Student: The target is a CBS domain-containing protein from Neobacillus cucumis, possibly just one domain of it, and the binder is a nanobody. Each chain is numbered sequentially, with no antibody numbering scheme.

Target: MTTVQDIMSKDVKVCTLHEPVTAAAKIMRDINCGSVPVCEDKKVVGMITDRDIVLNCVADEKNCSSIHCHEIMTSEVITCSPETDAHECARMMSENQIRRIPVVQNGELVGMCAIGDLATVDIHINEAGDALSHISQSLQ

Starting nanobody: QVQLVESGGGLVQAGGSLRLSCAASGFISNPILMAWYRQAPGKEREWVAAIIVRSGTLKYADSVKGRFTISRDNAKNTVYLQMNSLKPEDTAVYYCYVLSRRKYWGQGTQVTVSA

This is the structural model for those sequences.
Amino acid sequence: MTTVQDIMSKDVKVCTLHEPVTAAAKIMRDINCGSVPVCEDKKVVGMITDRDIVLNCVADEKNCSSIHCHEIMTSEVITCSPETDAHECARMMSENQIRRIPVVQNGELVGMCAIGDLATVDIHINEAGDALSHISQSLQ
Amino acid sequence: QVQLVESGGGLVQAGGSLRLSCAASGFISNPILMAWYRQAPGKEREWVAAIIVRSGTLKYADSVKGRFTISRDNAKNTVYLQMNSLKPEDTAVYYCYVLSRRKYWGQGTQVTVSA
Repeated sequence: MTTVQDIMSKDVKVCTLHEPVTAAAKIMRDINCGSVPVCEDKKVVGMITDRDIVLNCVADEKNCSSIHCHEIMTSEVITCSPETDAHECARMMSENQIRRIPVVQNGELVGMCAIGDLATVDIHINEAGDALSHISQSLQ
Repeated sequence: QVQLVESGGGLVQAGGSLRLSCAASGFISNPILMAWYRQAPGKEREWVAAIIVRSGTLKYADSVKGRFTISRDNAKNTVYLQMNSLKPEDTAVYYCYVLSRRKYWGQGTQVTVSA
């Protein structure tokens, strides 16, 4: 049985509540991802996505360097634990139409599980395929 | 619905002081961050001061450092902004903001600083 702890990334790039939105955007560019956890003292308090930035900053013609992450982030974050089964993590990604899930232990961020991490495990190919198909449909 | 209500605004001469208060009309569970913003006529709304609830960390915009102090009263769930050494440039509508599971904005209170 493969758990999230077995496949997760431990070096998680995050932004803080009061950092400008451009800090999140730079992380997205630098590690090629569409979402970044927003943290305070190792606790995940939100998620900010490239869609959040486009819809709530760029579309409103706001100066993204003057807008803070807490202003546009989603405060209700889907998370999992290190003990979560990899099949369950894939199902959570599919059901919630997300590609990255923060891994939380004892209230603290300990890792990040991305859909690509699931693809490195043969036993989860079907679940990863289903998640990618579901996410692609929501983008249309 | 919970509403934030600001008070304490008004007209004051340059160099004067005002204290703004912000109270919630109901319960807001587990606040994460409390802040004040302001918007002058013809300008974008800008951040002024914030308190990160868990750590107690206080943050201020450069334009108000040393003159403004943000604080809160946990018992009353009220946030304050003490504004000293006021300048005409501080003239704006001041908005209270509370972040929890949801984002709450106040209706604003006018502060006018005359020369």

Where do the two meet?

Tutor: The target's site includes H70, E71 and I72 in helical structure, E40, K43 and V45 on strands, and loop residues L17, H18, D41, H68, M73, S75 and E76. All structures here are computed, and every effect on binding is a judgment from a model's assessment of the interface, not a measurement.

Student: What does L33→V do in the nanobody's CDR1?

Tutor: Predicted affinity is higher, so this variant becomes the working design. L33 rests against the target's H70, while the shorter, branched valine reaches both H70 and L17. The binder's R54 also gains a salt bridge to D41, along with packing against E40 and a hydrogen bond to its backbone. A compact side chain may let the neighbouring loops settle closer to the target.

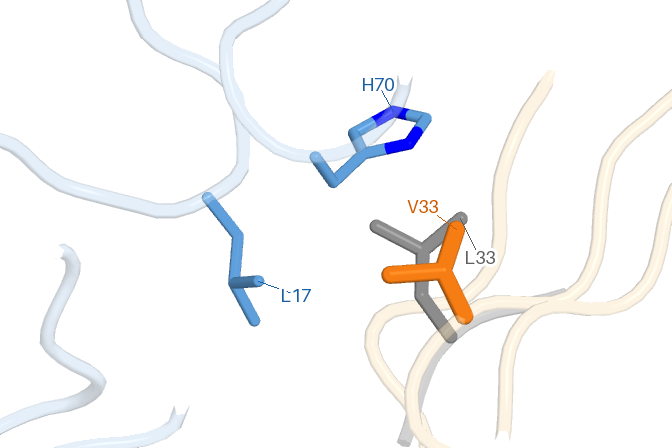
L33→V beside L17 and H70, with the old side chain in gray, the new one in orange and target residues in blue. The close-ups each come from a single predicted structure, whose polar contacts are dashed; the text follows the consensus of the predictions, so the two can differ.

Student: And Y97→F, in CDR3?

Tutor: Computed binding goes down sharply. Y97 lies against the target's H70 and hydrogen-bonds to it, including to its backbone. With phenylalanine, the model cannot place the nanobody reliably. Since the ring stays and only the hydroxyl is removed, the likely cause is the loss of that hydrogen bonding.

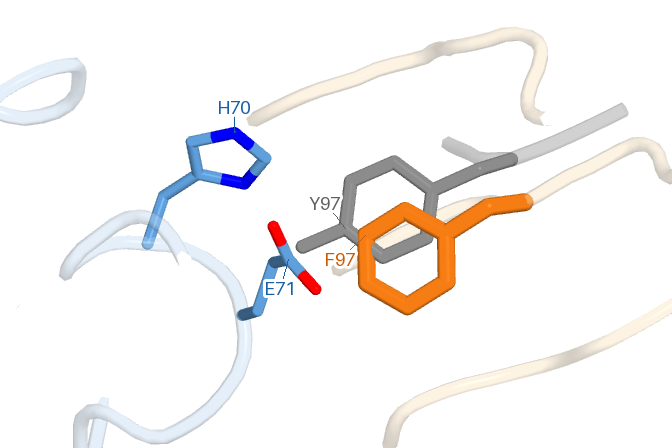
Y97→F with the target's H70 and E71.

Student: What about I32→L in CDR1?

Tutor: Predicted affinity is essentially unchanged, and I32 stays. The isoleucine touches the target's L17, whereas leucine touches V45, trading one hydrophobic partner for another. The binder's R54 also loses its salt bridge to D41 and its hydrogen bond to the E40 backbone, at no evident net cost.

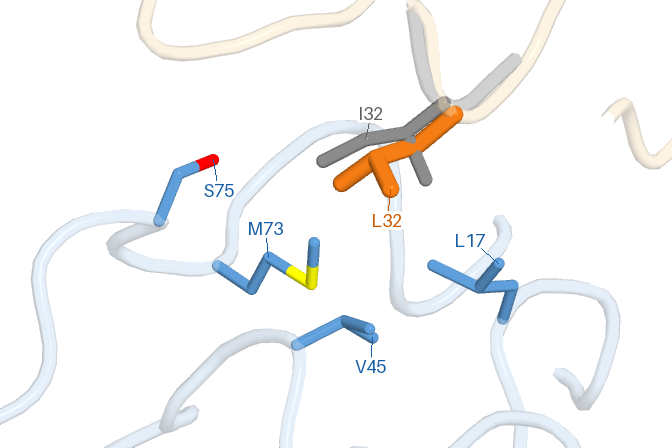
I32→L with the target's L17, V45, M73 and S75.

Student: Suppose CDR2 takes R54→Y and S55→R together.

Tutor: The pair lowers predicted affinity. Tyrosine gives up arginine's links to the target's E40 and its salt bridge to D41, and leans on D41 and K43 instead. At binder position 55, serine's hydrogen bond to E40 is replaced by an arginine salt bridge to D41. Pairing with that acid from the next position evidently isn't enough, but the variant can't show which substitution is responsible.

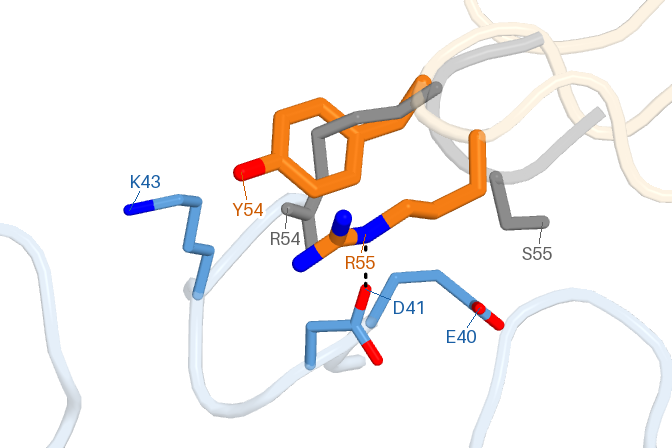
R54→Y and S55→R with the target's E40, D41 and K43.

Student: How does I52→K fare, also in CDR2?

Tutor: It brings a large fall in computed binding. I52 only grazes the target's L17 and E40, and with lysine no dependable binding mode emerges. Although E40 is acidic, a charged group may be costly to bury so close to the hydrophobic L17.

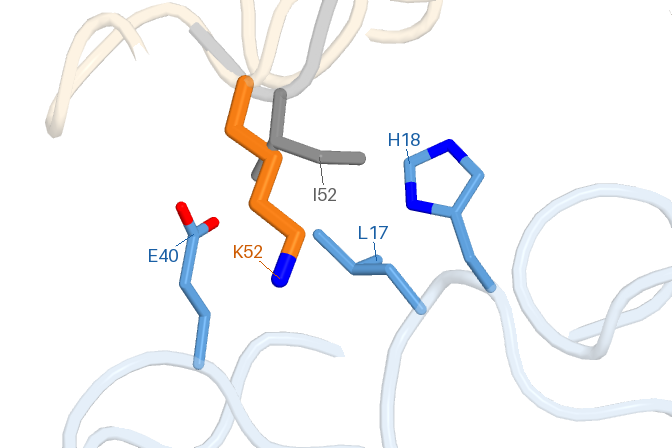
I52→K with the target's L17, H18 and E40.

Student: What if R54→G removes that side chain altogether?

Tutor: Computed binding holds about level, and the working design stays as it is. Glycine keeps no consistent contact with the target, so the packing on E40, the hydrogen bond to its backbone and the salt bridge to D41 all go. These apparently add little overall, perhaps because exposed charges interact nearly as well with water and a long arginine is costly to immobilize.

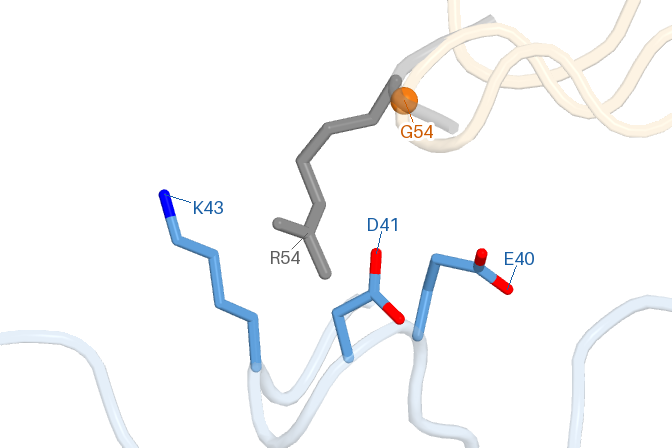
R54→G with the target's E40, D41 and K43.

Student: And R54→I?

Tutor: Here predicted affinity is higher, and I54 joins V33 in the working design. In place of arginine's polar links to the target's E40 and D41, isoleucine packs against E40 and V45. Charged residues such as glutamate have nonpolar stems, so a compact hydrophobic group can plausibly use this patch despite its acidic look.

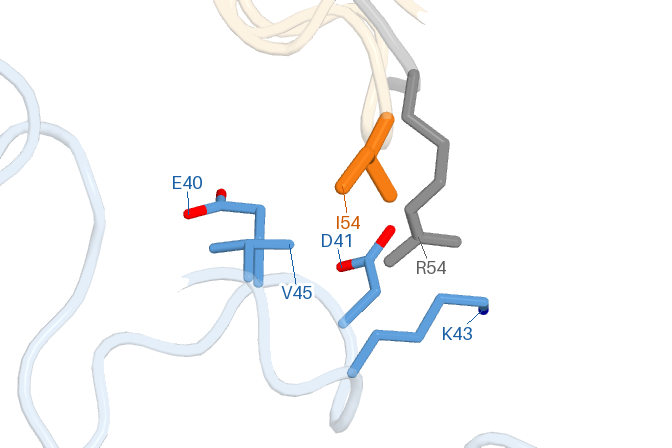
R54→I with the target's E40, D41, K43 and V45.

Student: What happens with Y97→H?

Tutor: Predicted affinity is much lower. Tyrosine's hydrogen bond and packing with the target's H70 disappear, and histidine finds no stable partner. The binder's K103 loses its packing on E71 and its hydrogen bond to the M73 backbone, bonding to the E71 backbone instead, while I54 slips off E40. Histidine is aromatic and polar, but may be too short to stand in for tyrosine.

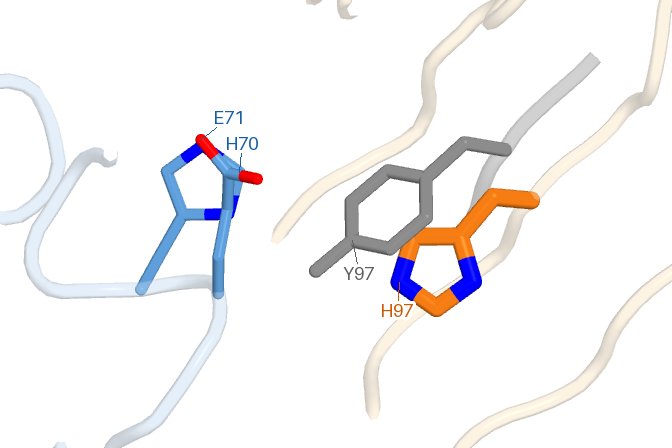
Y97→H with the target's H70 and E71.

Student: How about V33→M?

Tutor: Computed binding drops steeply. Valine touches both L17 and H70 on the target, and methionine keeps only H70, though the binder's I32 picks up V45. Methionine is hydrophobic too, so the trouble is probably shape: a long, flexible chain where a short, branched one fits.

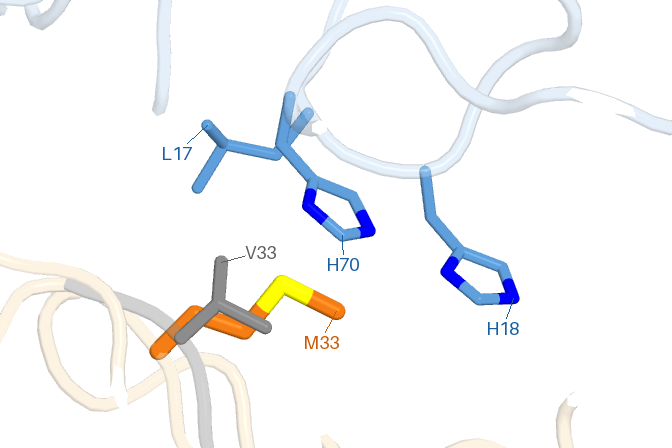
V33→M with the target's L17, H18 and H70.

Student: What does Y97→Q give?

Tutor: Lower predicted affinity. Glutamine holds neither of tyrosine's interactions with the target's H70. The binder's framework residue Y37 loses its hydrogen bond and packing with E71, and K103 stops packing there too. New contacts from I32 to V45, W47 to E71 and I54 to D41 don't make up the difference. The ability to hydrogen-bond seems insufficient without tyrosine's geometry.

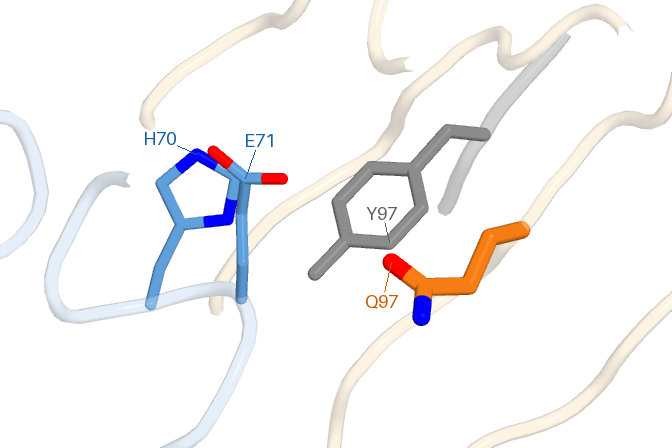
Y97→Q with the target's H70 and E71.

Student: Take I52→T in CDR2 combined with L99→F in CDR3.

Tutor: Together they send computed binding far down. In the working design, I52 contacts the target's E40 and L99 contacts H70, but the variant has no trustworthy modelled complex. Threonine offers less nonpolar surface and phenylalanine might crowd H70. Either or both could be at fault.

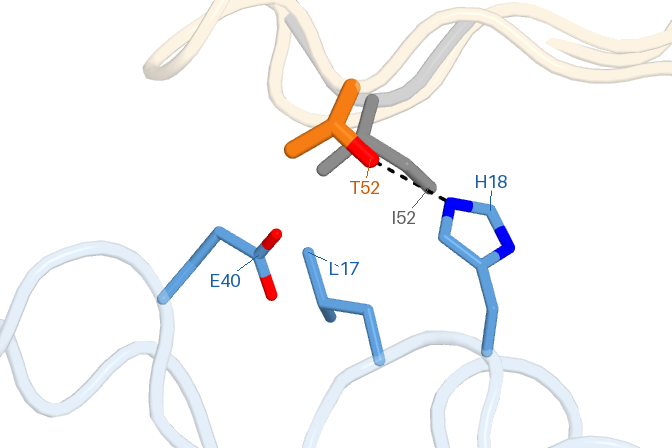
I52→T with the target's L17, H18 and E40.

Student: And V33→N?

Tutor: Predicted affinity is far lower. The model no longer settles on a position for the nanobody, so there are no new contacts to compare with valine's packing on the target's L17 and H70. Asparagine is fairly small, which suggests that size alone is not enough. Its amide would be poorly satisfied against a leucine.

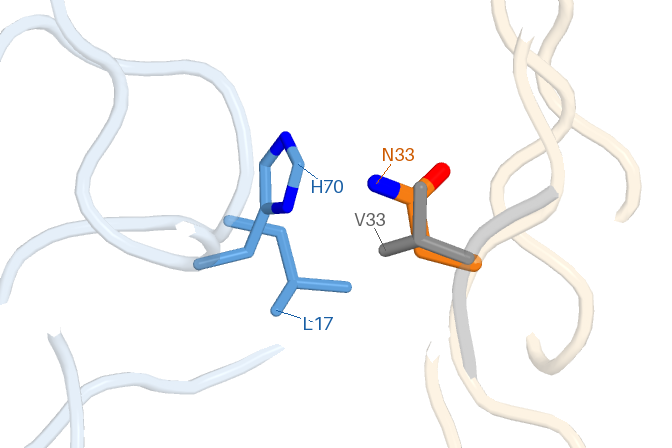
V33→N with the target's L17 and H70.

Student: What is the effect of Y97→R?

Tutor: Computed binding goes down by a large margin. Arginine does hydrogen-bond to the target's H70, but lacks tyrosine's packing against it. The binder's K103 loses its hold on E71 and the M73 backbone, while I54 gains a contact with D41. Set beside the phenylalanine result, this suggests that the ring and the hydrogen bond are needed together.

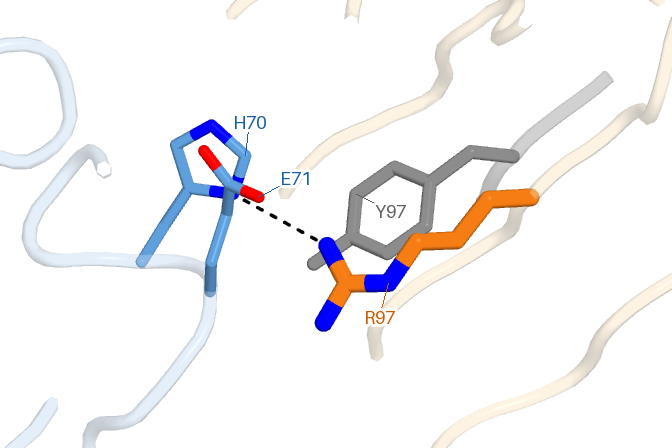
Y97→R with the target's H70 and E71.

Student: How does Y97→N compare with the working design?

Tutor: Its predicted affinity is much lower. Asparagine makes no lasting contact with the target, probably because it cannot reach H70 as tyrosine does. As with histidine, the binder's K103 trades its E71 packing and M73 backbone bond for a bond to the E71 backbone, so the disturbance spreads along CDR3.

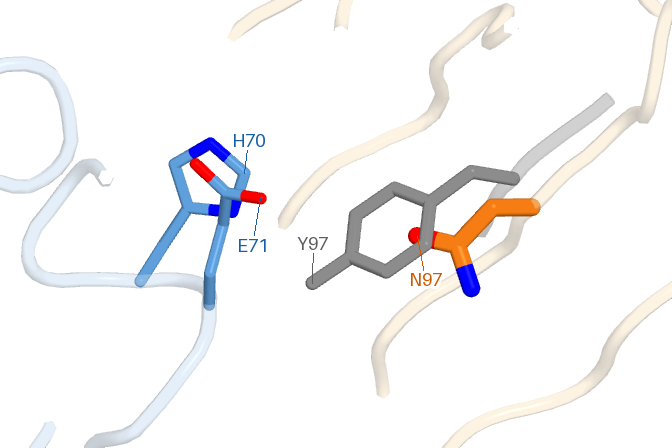
Y97→N with the target's H70 and E71.

Student: What about S55→K together with Y97→H?

Tutor: Computed binding falls a long way. S55 only brushes the target's E40 and D41, Y97 packs and hydrogen-bonds with H70, and changing both leaves the modelled arrangement uncertain. Y97→H causes a large drop by itself, so all we learn about the lysine is that it doesn't rescue that loss.

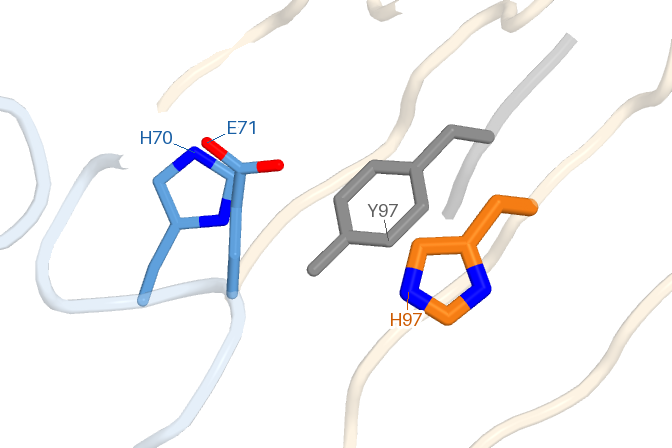
Y97→H with the target's H70 and E71.

Student: And V33→H?

Tutor: That makes predicted affinity markedly lower. Histidine keeps valine's contact with the target's H70 but loses L17. Elsewhere the binder's I32 reaches V45, and R101 adds packing on E76 and a hydrogen bond from its own backbone to S75, without offsetting the loss. A bulky, polar ring presumably fits poorly between L17 and H70.

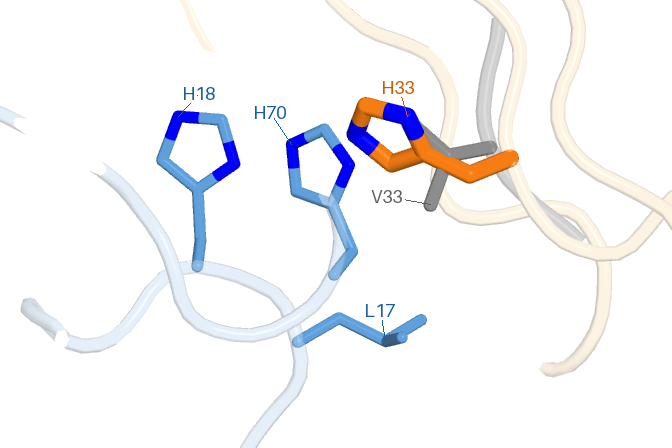
V33→H with the target's L17, H18 and H70.

Student: What comes of I52→Y with L99→V?

Tutor: Computed binding goes up, and both substitutions enter the working design. Where I52 touches the target's E40, tyrosine packs against L17, H18 and H70 and hydrogen-bonds to both histidines. V99 gives up leucine's packing on H70 and merely skims H70, M73 and S75. In the binder's loops, I32 shifts from L17 to V45, I54 gains K43, and S55 hydrogen-bonds to E40. Tyrosine's ring and hydroxyl suit this mixed surface, and the smaller valine may make room, but neither substitution is tested alone, so the gain belongs to the pair.

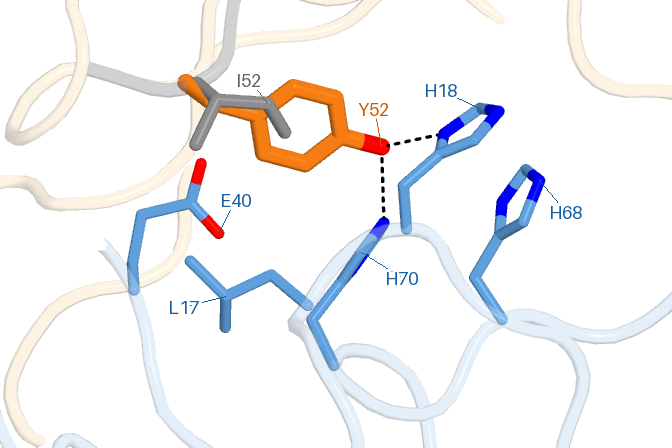
I52→Y with the target's L17, H18, E40, H68 and H70.

Student: And I54→Y on that background?

Tutor: Predicted affinity is lower, so I54 stays. Tyrosine keeps isoleucine's contacts with the target's E40 and K43 and adds V45, while the binder's I32 regains L17. The contacts don't explain the decline. The earlier variant containing Y54 also fares worse, though it carries a second substitution.

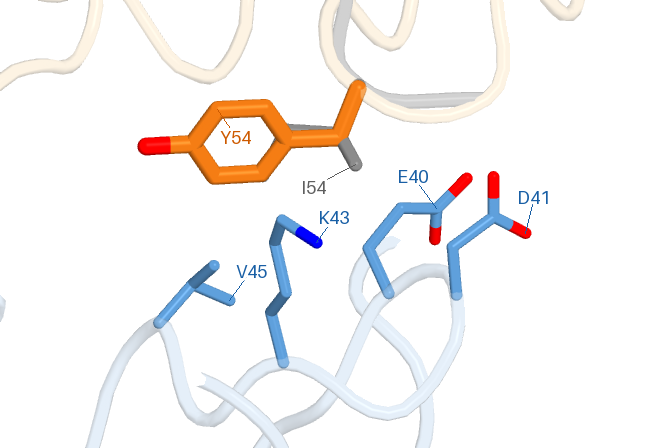
I54→Y with the target's E40, D41, K43 and V45.

Student: Which design is best overall?

Tutor: The one carrying L33→V, I52→Y, R54→I and L99→V. Its predicted affinity is far higher than that of the starting nanobody, and its interface is modelled with confidence.

Final sequence: QVQLVESGGGLVQAGGSLRLSCAASGFISNPIVMAWYRQAPGKEREWVAAIYVISGTLKYADSVKGRFTISRDNAKNTVYLQMNSLKPEDTAVYYCYVVSRRKYWGQGTQVTVSA

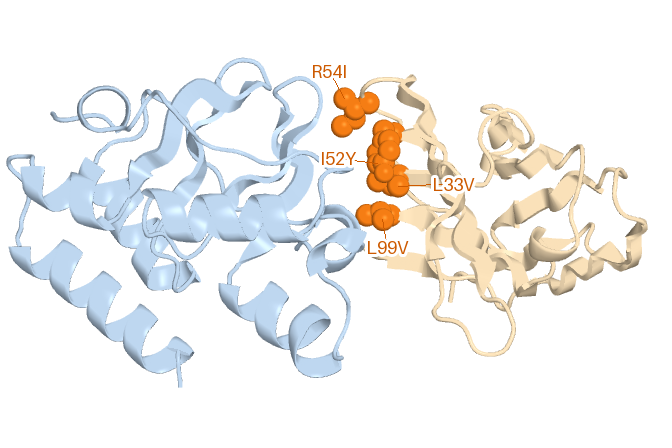
The whole final complex, with the target in pale blue, the binder in pale orange and the side chains that differ from the start as orange spheres.

Student: So what does this target want from a binder?

Tutor: The predictions favor close packing around the target's H70 and the neighbouring L17 and H18. Binder position 97 calls for tyrosine, which supplies both a ring and hydrogen bonding to H70. Position 33 does best with a small, branched hydrophobe, valine, against L17 and H70. Tyrosine at 52, bridging H18 and H70, is favored in combination with valine at 99. At 54, the preference is for a compact hydrophobic side chain, isoleucine, lying along E40 and K43, while 32 accepts isoleucine or leucine.

Around this core, the binder's Y37 holds E71, W47 covers H18 and H68, and K59 touches H18. S100 bonds to S75, R101 pairs with E76, and K103 engages E71, I72 and the M73 backbone. These positions are never varied, so their individual importance is unknown.

The predictions argue against replacing Y97, against long or polar side chains at 33, and against lysine at 52 or tyrosine at 54. They also give little reason to chase salt bridges with the target's D41, since removing the arginine that makes one leaves computed binding about the same.